Binder substitutions against a Bacteroidota DUF4177 domain-containing protein

The target is a DUF4177 domain-containing protein from Bacteroidota, or possibly one domain of it: MEKFEYKILNISRQHLKREKFQEELIGRLNDLGELGWEVITIEGLTEASLLMQAGHTGEILFILKRKKVF

The starting design is a 78-residue minibinder: MKKFDKSEALKVVKKLTKQLLKQLSGKKGKASEKIVEKVTEKAEKILLKELKKKPKVSINTIIVIIIITIINIFDDDS

The binder lays its third helix across a largely hydrophobic site, formed by the target's helical residues L16, L25, I26 and L29, strand residues V39, I42, I60 and F62, and loop residue L45. Polar target residues, including R13, N30 and E34, offer hydrogen bonds and salt bridges. All structures and outcomes here are computed predictions, with no measured affinities behind them. Each round makes one substitution in the best design so far.

Round 1 is F74R, in helix 3, where the phenylalanine rests against the target's L50 and L51. Honestly, the mutant looks like a large step backward in predicted binding. It can no longer be placed on the target with confidence, probably because a charged arginine is a poor partner for leucines. F74 stays.

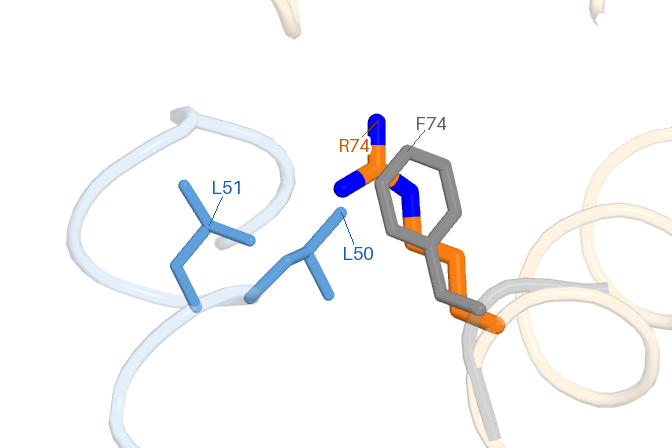
F74R beside target L50 and L51, with the old side chain gray, the new one orange and target residues blue. Dashes in these pictures mark polar contacts in a single prediction; the description keeps to bonds found in a majority of the models.

Round 2 puts S25Q in helix 1, where the serine only grazes the target's E47. Predicted affinity roughly matches the best design so far. Glutamine also just brushes E47, so its extra reach seems to find nothing useful, and S25 stays.

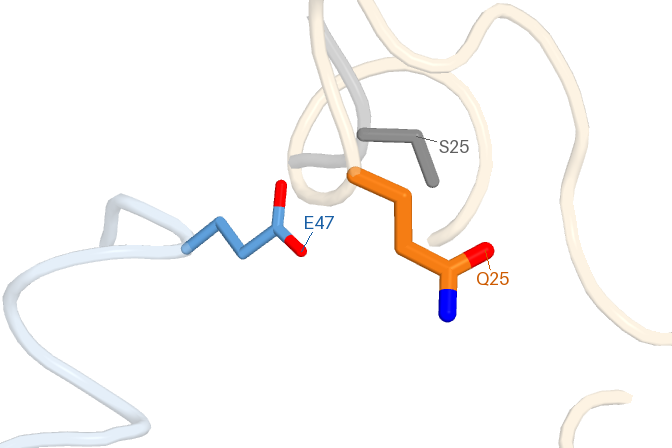
S25Q near target E47.

Round 3 is L24E, replacing a helix 1 leucine that lies against the target's loop residues L45 and T46. What it does, basically, is leave modelled binding about as it was. Glutamate gives up those contacts and merely skims target E47, while binder I70 picks up target L50. That gain may offset the loss, but the substitution is not kept.

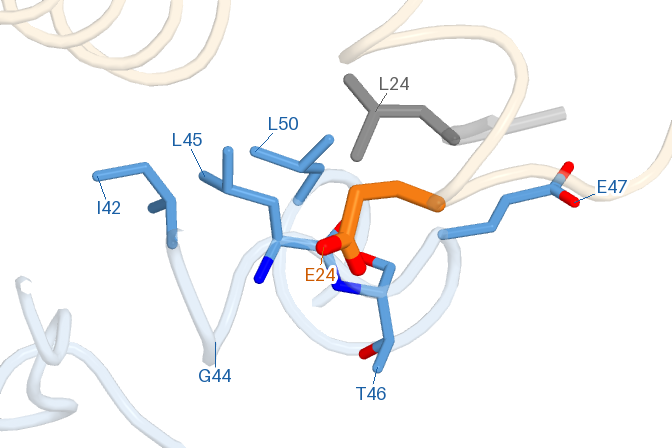
L24E with target L45, T46, E47 and L50.

Round 4 is T61V, in helix 3, where the threonine hydrogen bonds to the target's N30. The variant shows essentially unchanged predicted binding. Valine, similar in shape but without a hydroxyl, leans on target I26 instead, and binder I68 loses its contact with I26. It looks like an even trade, and T61 stays.

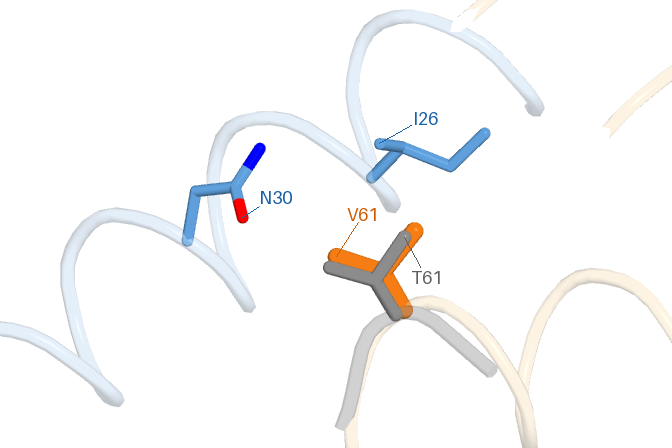
T61V with target I26 and N30.

Round 5 tries D75Y, replacing a helix 3 aspartate that forms a salt bridge with the target's R13 and touches its H56. Binding drops, per the model, and no reliable bound arrangement emerges. Tyrosine is bulky and uncharged, so losing the pairing with R13 is a likely cause. D75 stays.

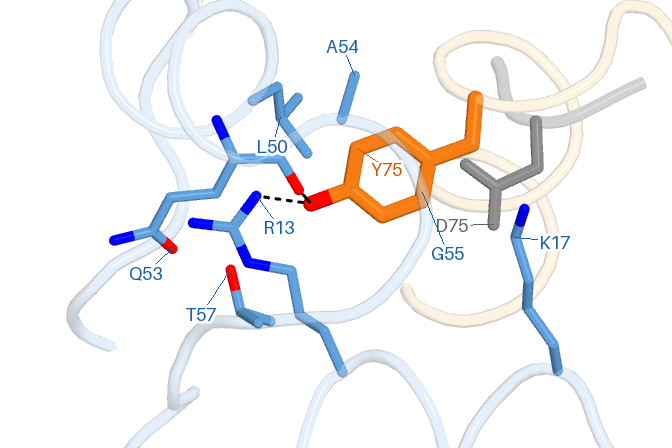
D75Y with target R13, K17, L50 and nearby residues.

Round 6 is K54Y, at a binder loop lysine that hardly reaches the target's N30. Honestly, this mutant looks like a wash in the prediction. Tyrosine finds no lasting partner, and binder I68 and D75 let go of target I26 and H56, respectively, apparently at little cost. K54 stays.

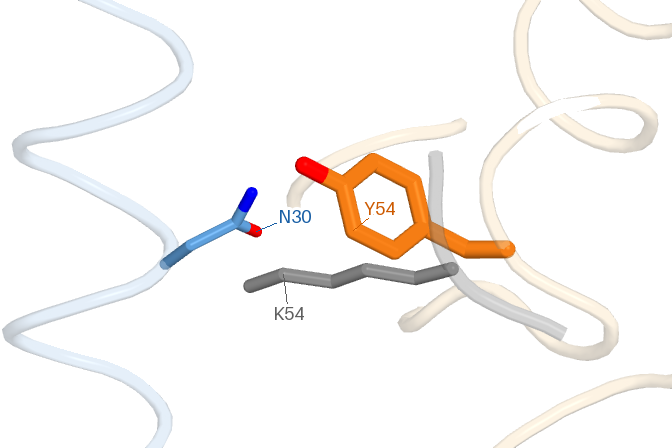
K54Y near target N30.

Round 7 puts I67N in the middle of helix 3, where isoleucine nestles against the target's I42, L45 and F62. Predicted affinity falls far below the best design so far, and the binder has no trustworthy placement. The likely problem is burying an amide among hydrophobic side chains that cannot replace its hydrogen bonds to water. The substitution is dropped.

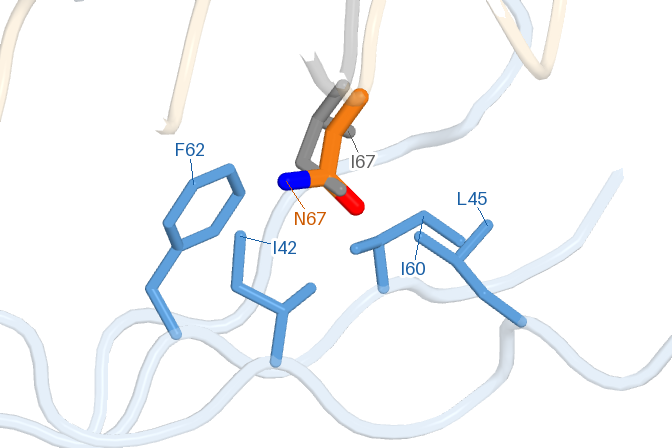
I67N among target I42, L45, I60 and F62.

Round 8 is S78G, at the binder's C terminus, where serine has only a glancing contact with the target's H56. Basically, it leaves computed binding where it was. Glycine makes no steady contact, and binder D75 also loses touch with H56, which suggests this histidine contributes little. S78 stays.

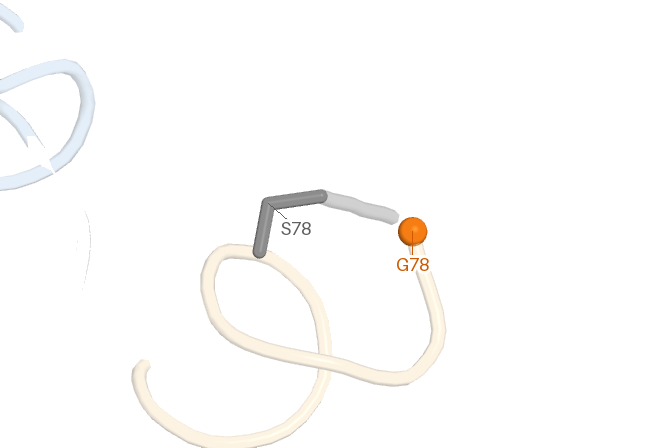
S78G with the old binder laid onto the new pose and no target residue close enough to draw.

Round 9 is N60F. This helix 3 asparagine hydrogen bonds to the backbone of the target's L29, W37 and V39, and sits against its E38 and V39. The variant shows far poorer predicted binding, with no convincing bound structure. A phenyl ring cannot make those hydrogen bonds and is probably too large for a spot so close to the target's main chain. N60 stays.

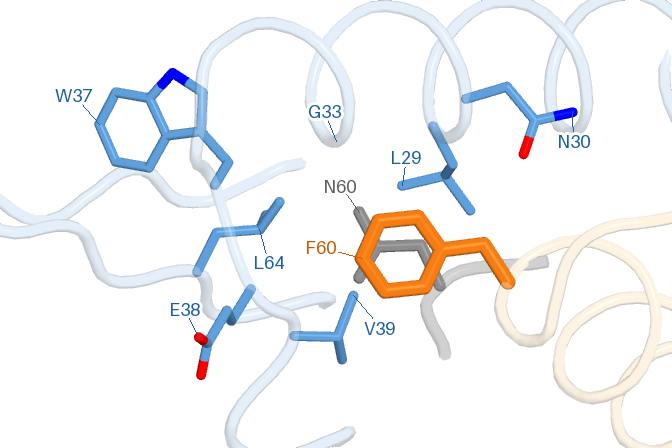
N60F with target L29, W37, E38, V39 and their neighbors.

Round 10 tries I71L, in helix 3, where isoleucine contacts the target's R13, L16 and I60. Binding holds about steady, per the model. Leucine keeps only L16. Elsewhere, binder S58 gains a hydrogen bond to target N30, and binder N60 and T61 take over contacts with target L29 and I26 from binder V64 and I68. The gains and losses plausibly cancel, and leucine is not kept.

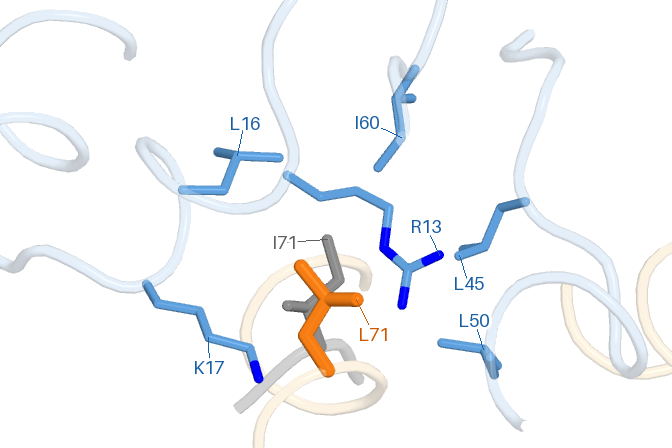
I71L with target R13, L16, I60 and their neighbors.

Round 11 is I67V, back at the isoleucine that meets the target's I42, L45 and F62. Honestly, the mutant looks like an improvement in predicted binding. Valine keeps I42 and F62 and gives up L45, so added contact does not explain it. Unlike asparagine, it stays hydrophobic, and being a carbon smaller than isoleucine may let the helix seat more comfortably. I67V is carried forward.

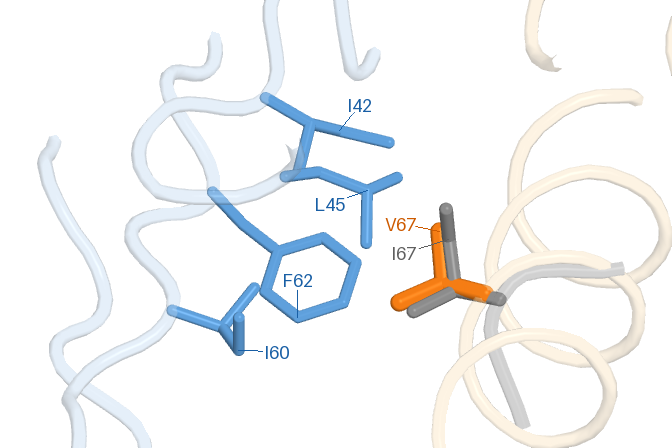
I67V among target I42, L45, I60 and F62.

Round 12 is L24I. In the best design so far, this leucine touches the target's L45, T46, E47 and L50, and its backbone hydrogen bonds to that of E47. Predicted affinity increases with the variant. Isoleucine keeps all of this except T46, and binder V67 now reaches target L45. Since glutamate was tolerated here, I would suspect shape more than hydrophobicity alone: a beta-branched side chain may suit the backbone pairing. L24I is carried forward.

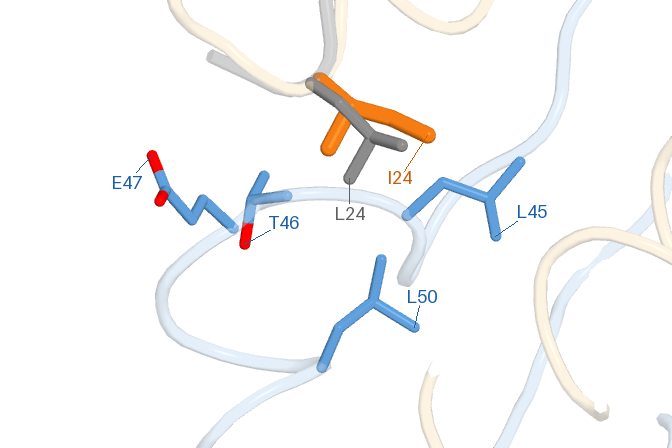
L24I with target L45, T46, E47 and L50.

Round 13 is S78T, at the terminal serine, which by now has no stable contact with the target. What it does, basically, is leave predicted binding about the same. Threonine does hydrogen bond to target H56, but a bond from a presumably mobile chain end may be worth little. S78 stays.

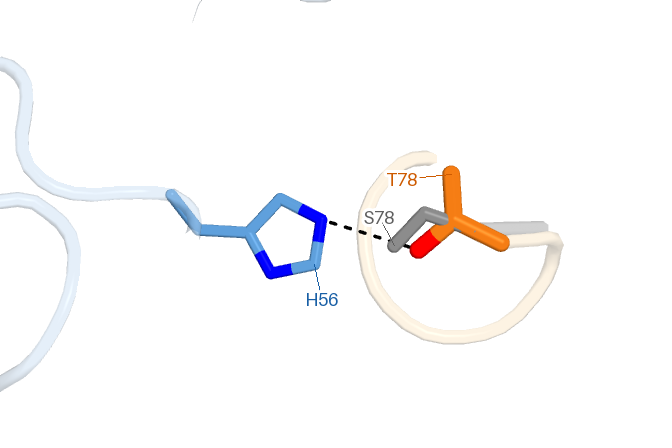
S78T beside target H56.

Round 14 is I71V, where the isoleucine currently lies against the target's R13, L16, L45 and I60. The variant shows better predicted binding. Valine holds R13, L16 and I60 while releasing L45, and binder K49, in helix 2, gains a salt bridge to target E23. As leucine brought no benefit, a smaller side chain may be what lets the binder settle. I71V is carried forward.

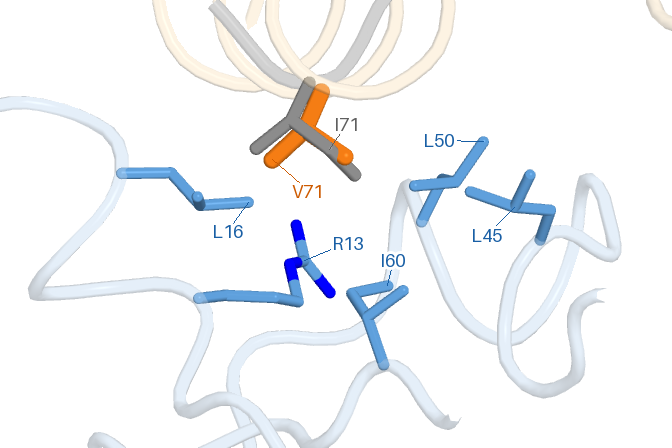
I71V with target R13, L16, L45, L50 and I60.

Round 15 tries E50I, in helix 2, where the glutamate rests on the target's I26. Binding drops sharply, per the model. Isoleucine still touches I26, but binder K49 loses its salt bridge to target E23, and binder I59 loses target E38. A branched side chain might shift how helix 2 sits, though these contacts hardly explain so large a fall. E50 stays.

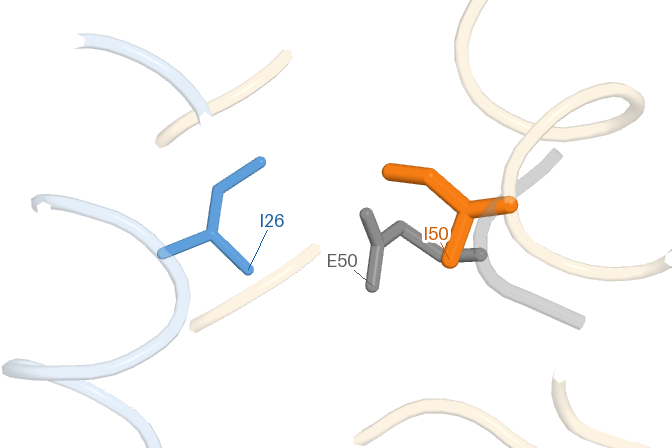
E50I beside target I26.

Round 16 is N72E, at a helix 3 asparagine that hydrogen bonds to the backbone of the target's L16. Honestly, the mutant looks like a step backward in the prediction. Glutamate bonds to target Q22 instead, binder I65 loses target I26, and the contact with target I60 passes from binder V71 to V67. Asparagine can donate a hydrogen bond to a backbone carbonyl and charged glutamate cannot, which may be the difference. N72 stays.

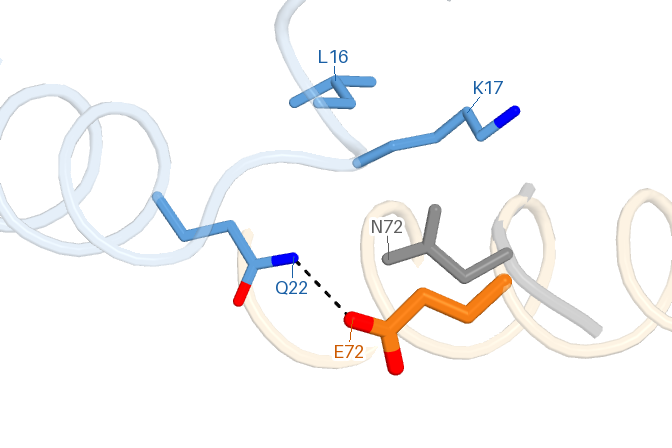
N72E with target L16, K17 and Q22.

Round 17 puts I66V in helix 3, at an isoleucine with no persistent target contact. Computed affinity is about level with the best design so far. Valine makes no such contact either, so trimming a side chain away from the interface seems to matter little. I66 stays.

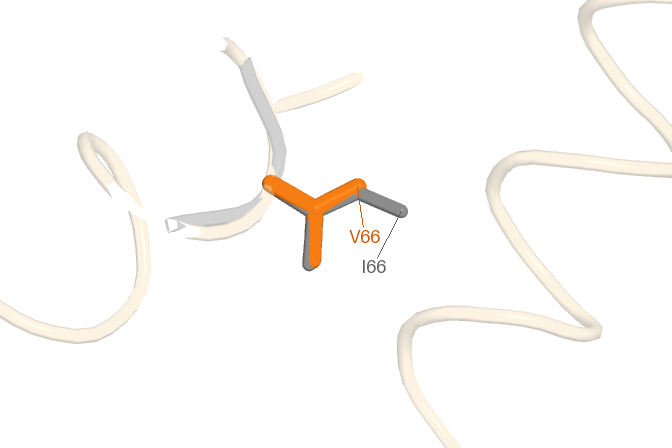
I66V, with no target residue close enough to draw.

Round 18 is S58N, in the loop before helix 3, where serine only brushes the target's N30. What it does, basically, is boost predicted binding. Asparagine hydrogen bonds to both the backbone and side chain of N30, and to target E34. Binder I59 loses target E38, and binder I63 and V67 lose target I42, but the polar network within reach of the longer side chain appears to outweigh that. S58N is carried forward.

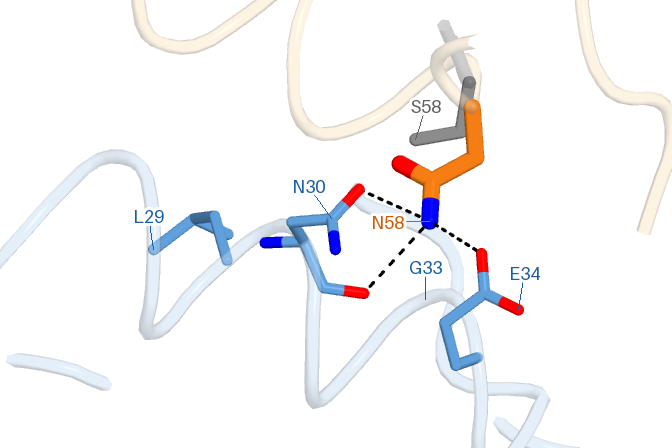
S58N with target L29, N30, G33 and E34.

Round 19 is V71S, replacing the valine that contacts the target's R13, L16 and I60. The variant shows about the same predicted binding. Serine trades that packing for backbone and side-chain hydrogen bonds to R13. Binder V67 also gains target I42 and I60, and binder D75 gains a salt bridge to target K17. These probably compensate, consistent with small size mattering more here than hydrophobicity. V71 stays.

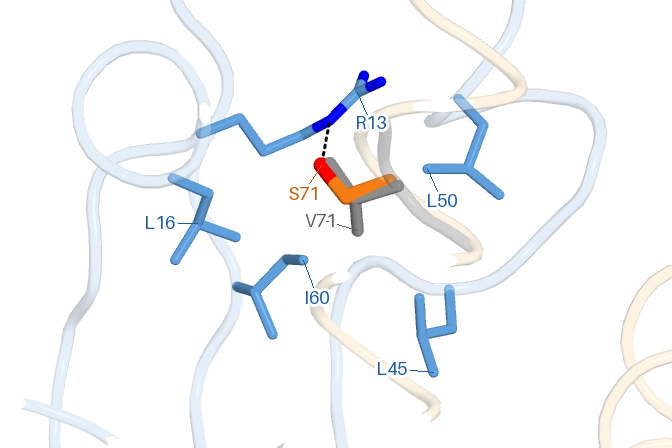
V71S with target R13, L16, L45, L50 and I60.

The best design overall carries L24I, S58N, I67V and I71V, has a confidently modelled interface, and is predicted to bind far better than the start: MKKFDKSEALKVVKKLTKQLLKQISGKKGKASEKIVEKVTEKAEKILLKELKKKPKVNINTIIVIIVITIVNIFDDDS

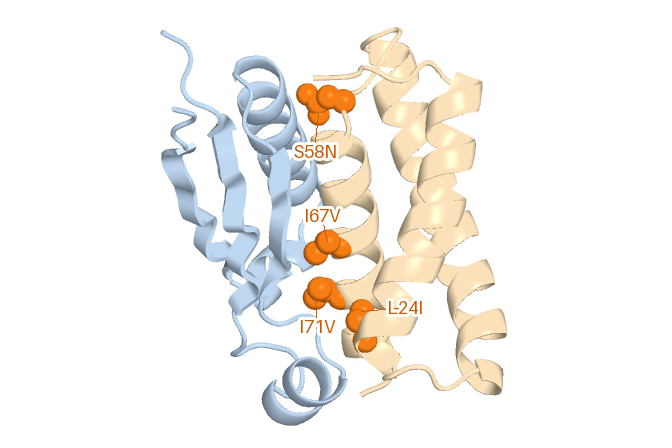
The final complex, with the target pale blue, the binder pale orange and side chains that differ from the start as orange spheres.

What the predictions favor for this target is a helix with a hydrophobic face of modest bulk. Binder I63, V64, V67 and I68 cover the target's V39, L25, I26, L29, L45 and F62. Valine does best among the residues tried at binder position 67, while position 71 favors something small, with serine about matching valine. Beyond that core, the models favor isoleucine at binder position 24, against target L45, E47 and L50, and keeping F74 against target L50.

Around those contacts, the predictions favor well-placed polar groups: binder N60 and N72 for the target's backbone, N58 for target N30 and E34, and D75 for target R13. Binder E50 is also worth keeping, though the reason is unclear.

The changes to avoid, going by the single examples modelled, are an amide at binder position 67, a positive charge at 74, an aromatic ring at 60 or 75, an acid at 72 and isoleucine at 50. The substitutions tried at binder positions 25, 54, 61, 66 and 78 make little predicted difference, even when one adds a hydrogen bond.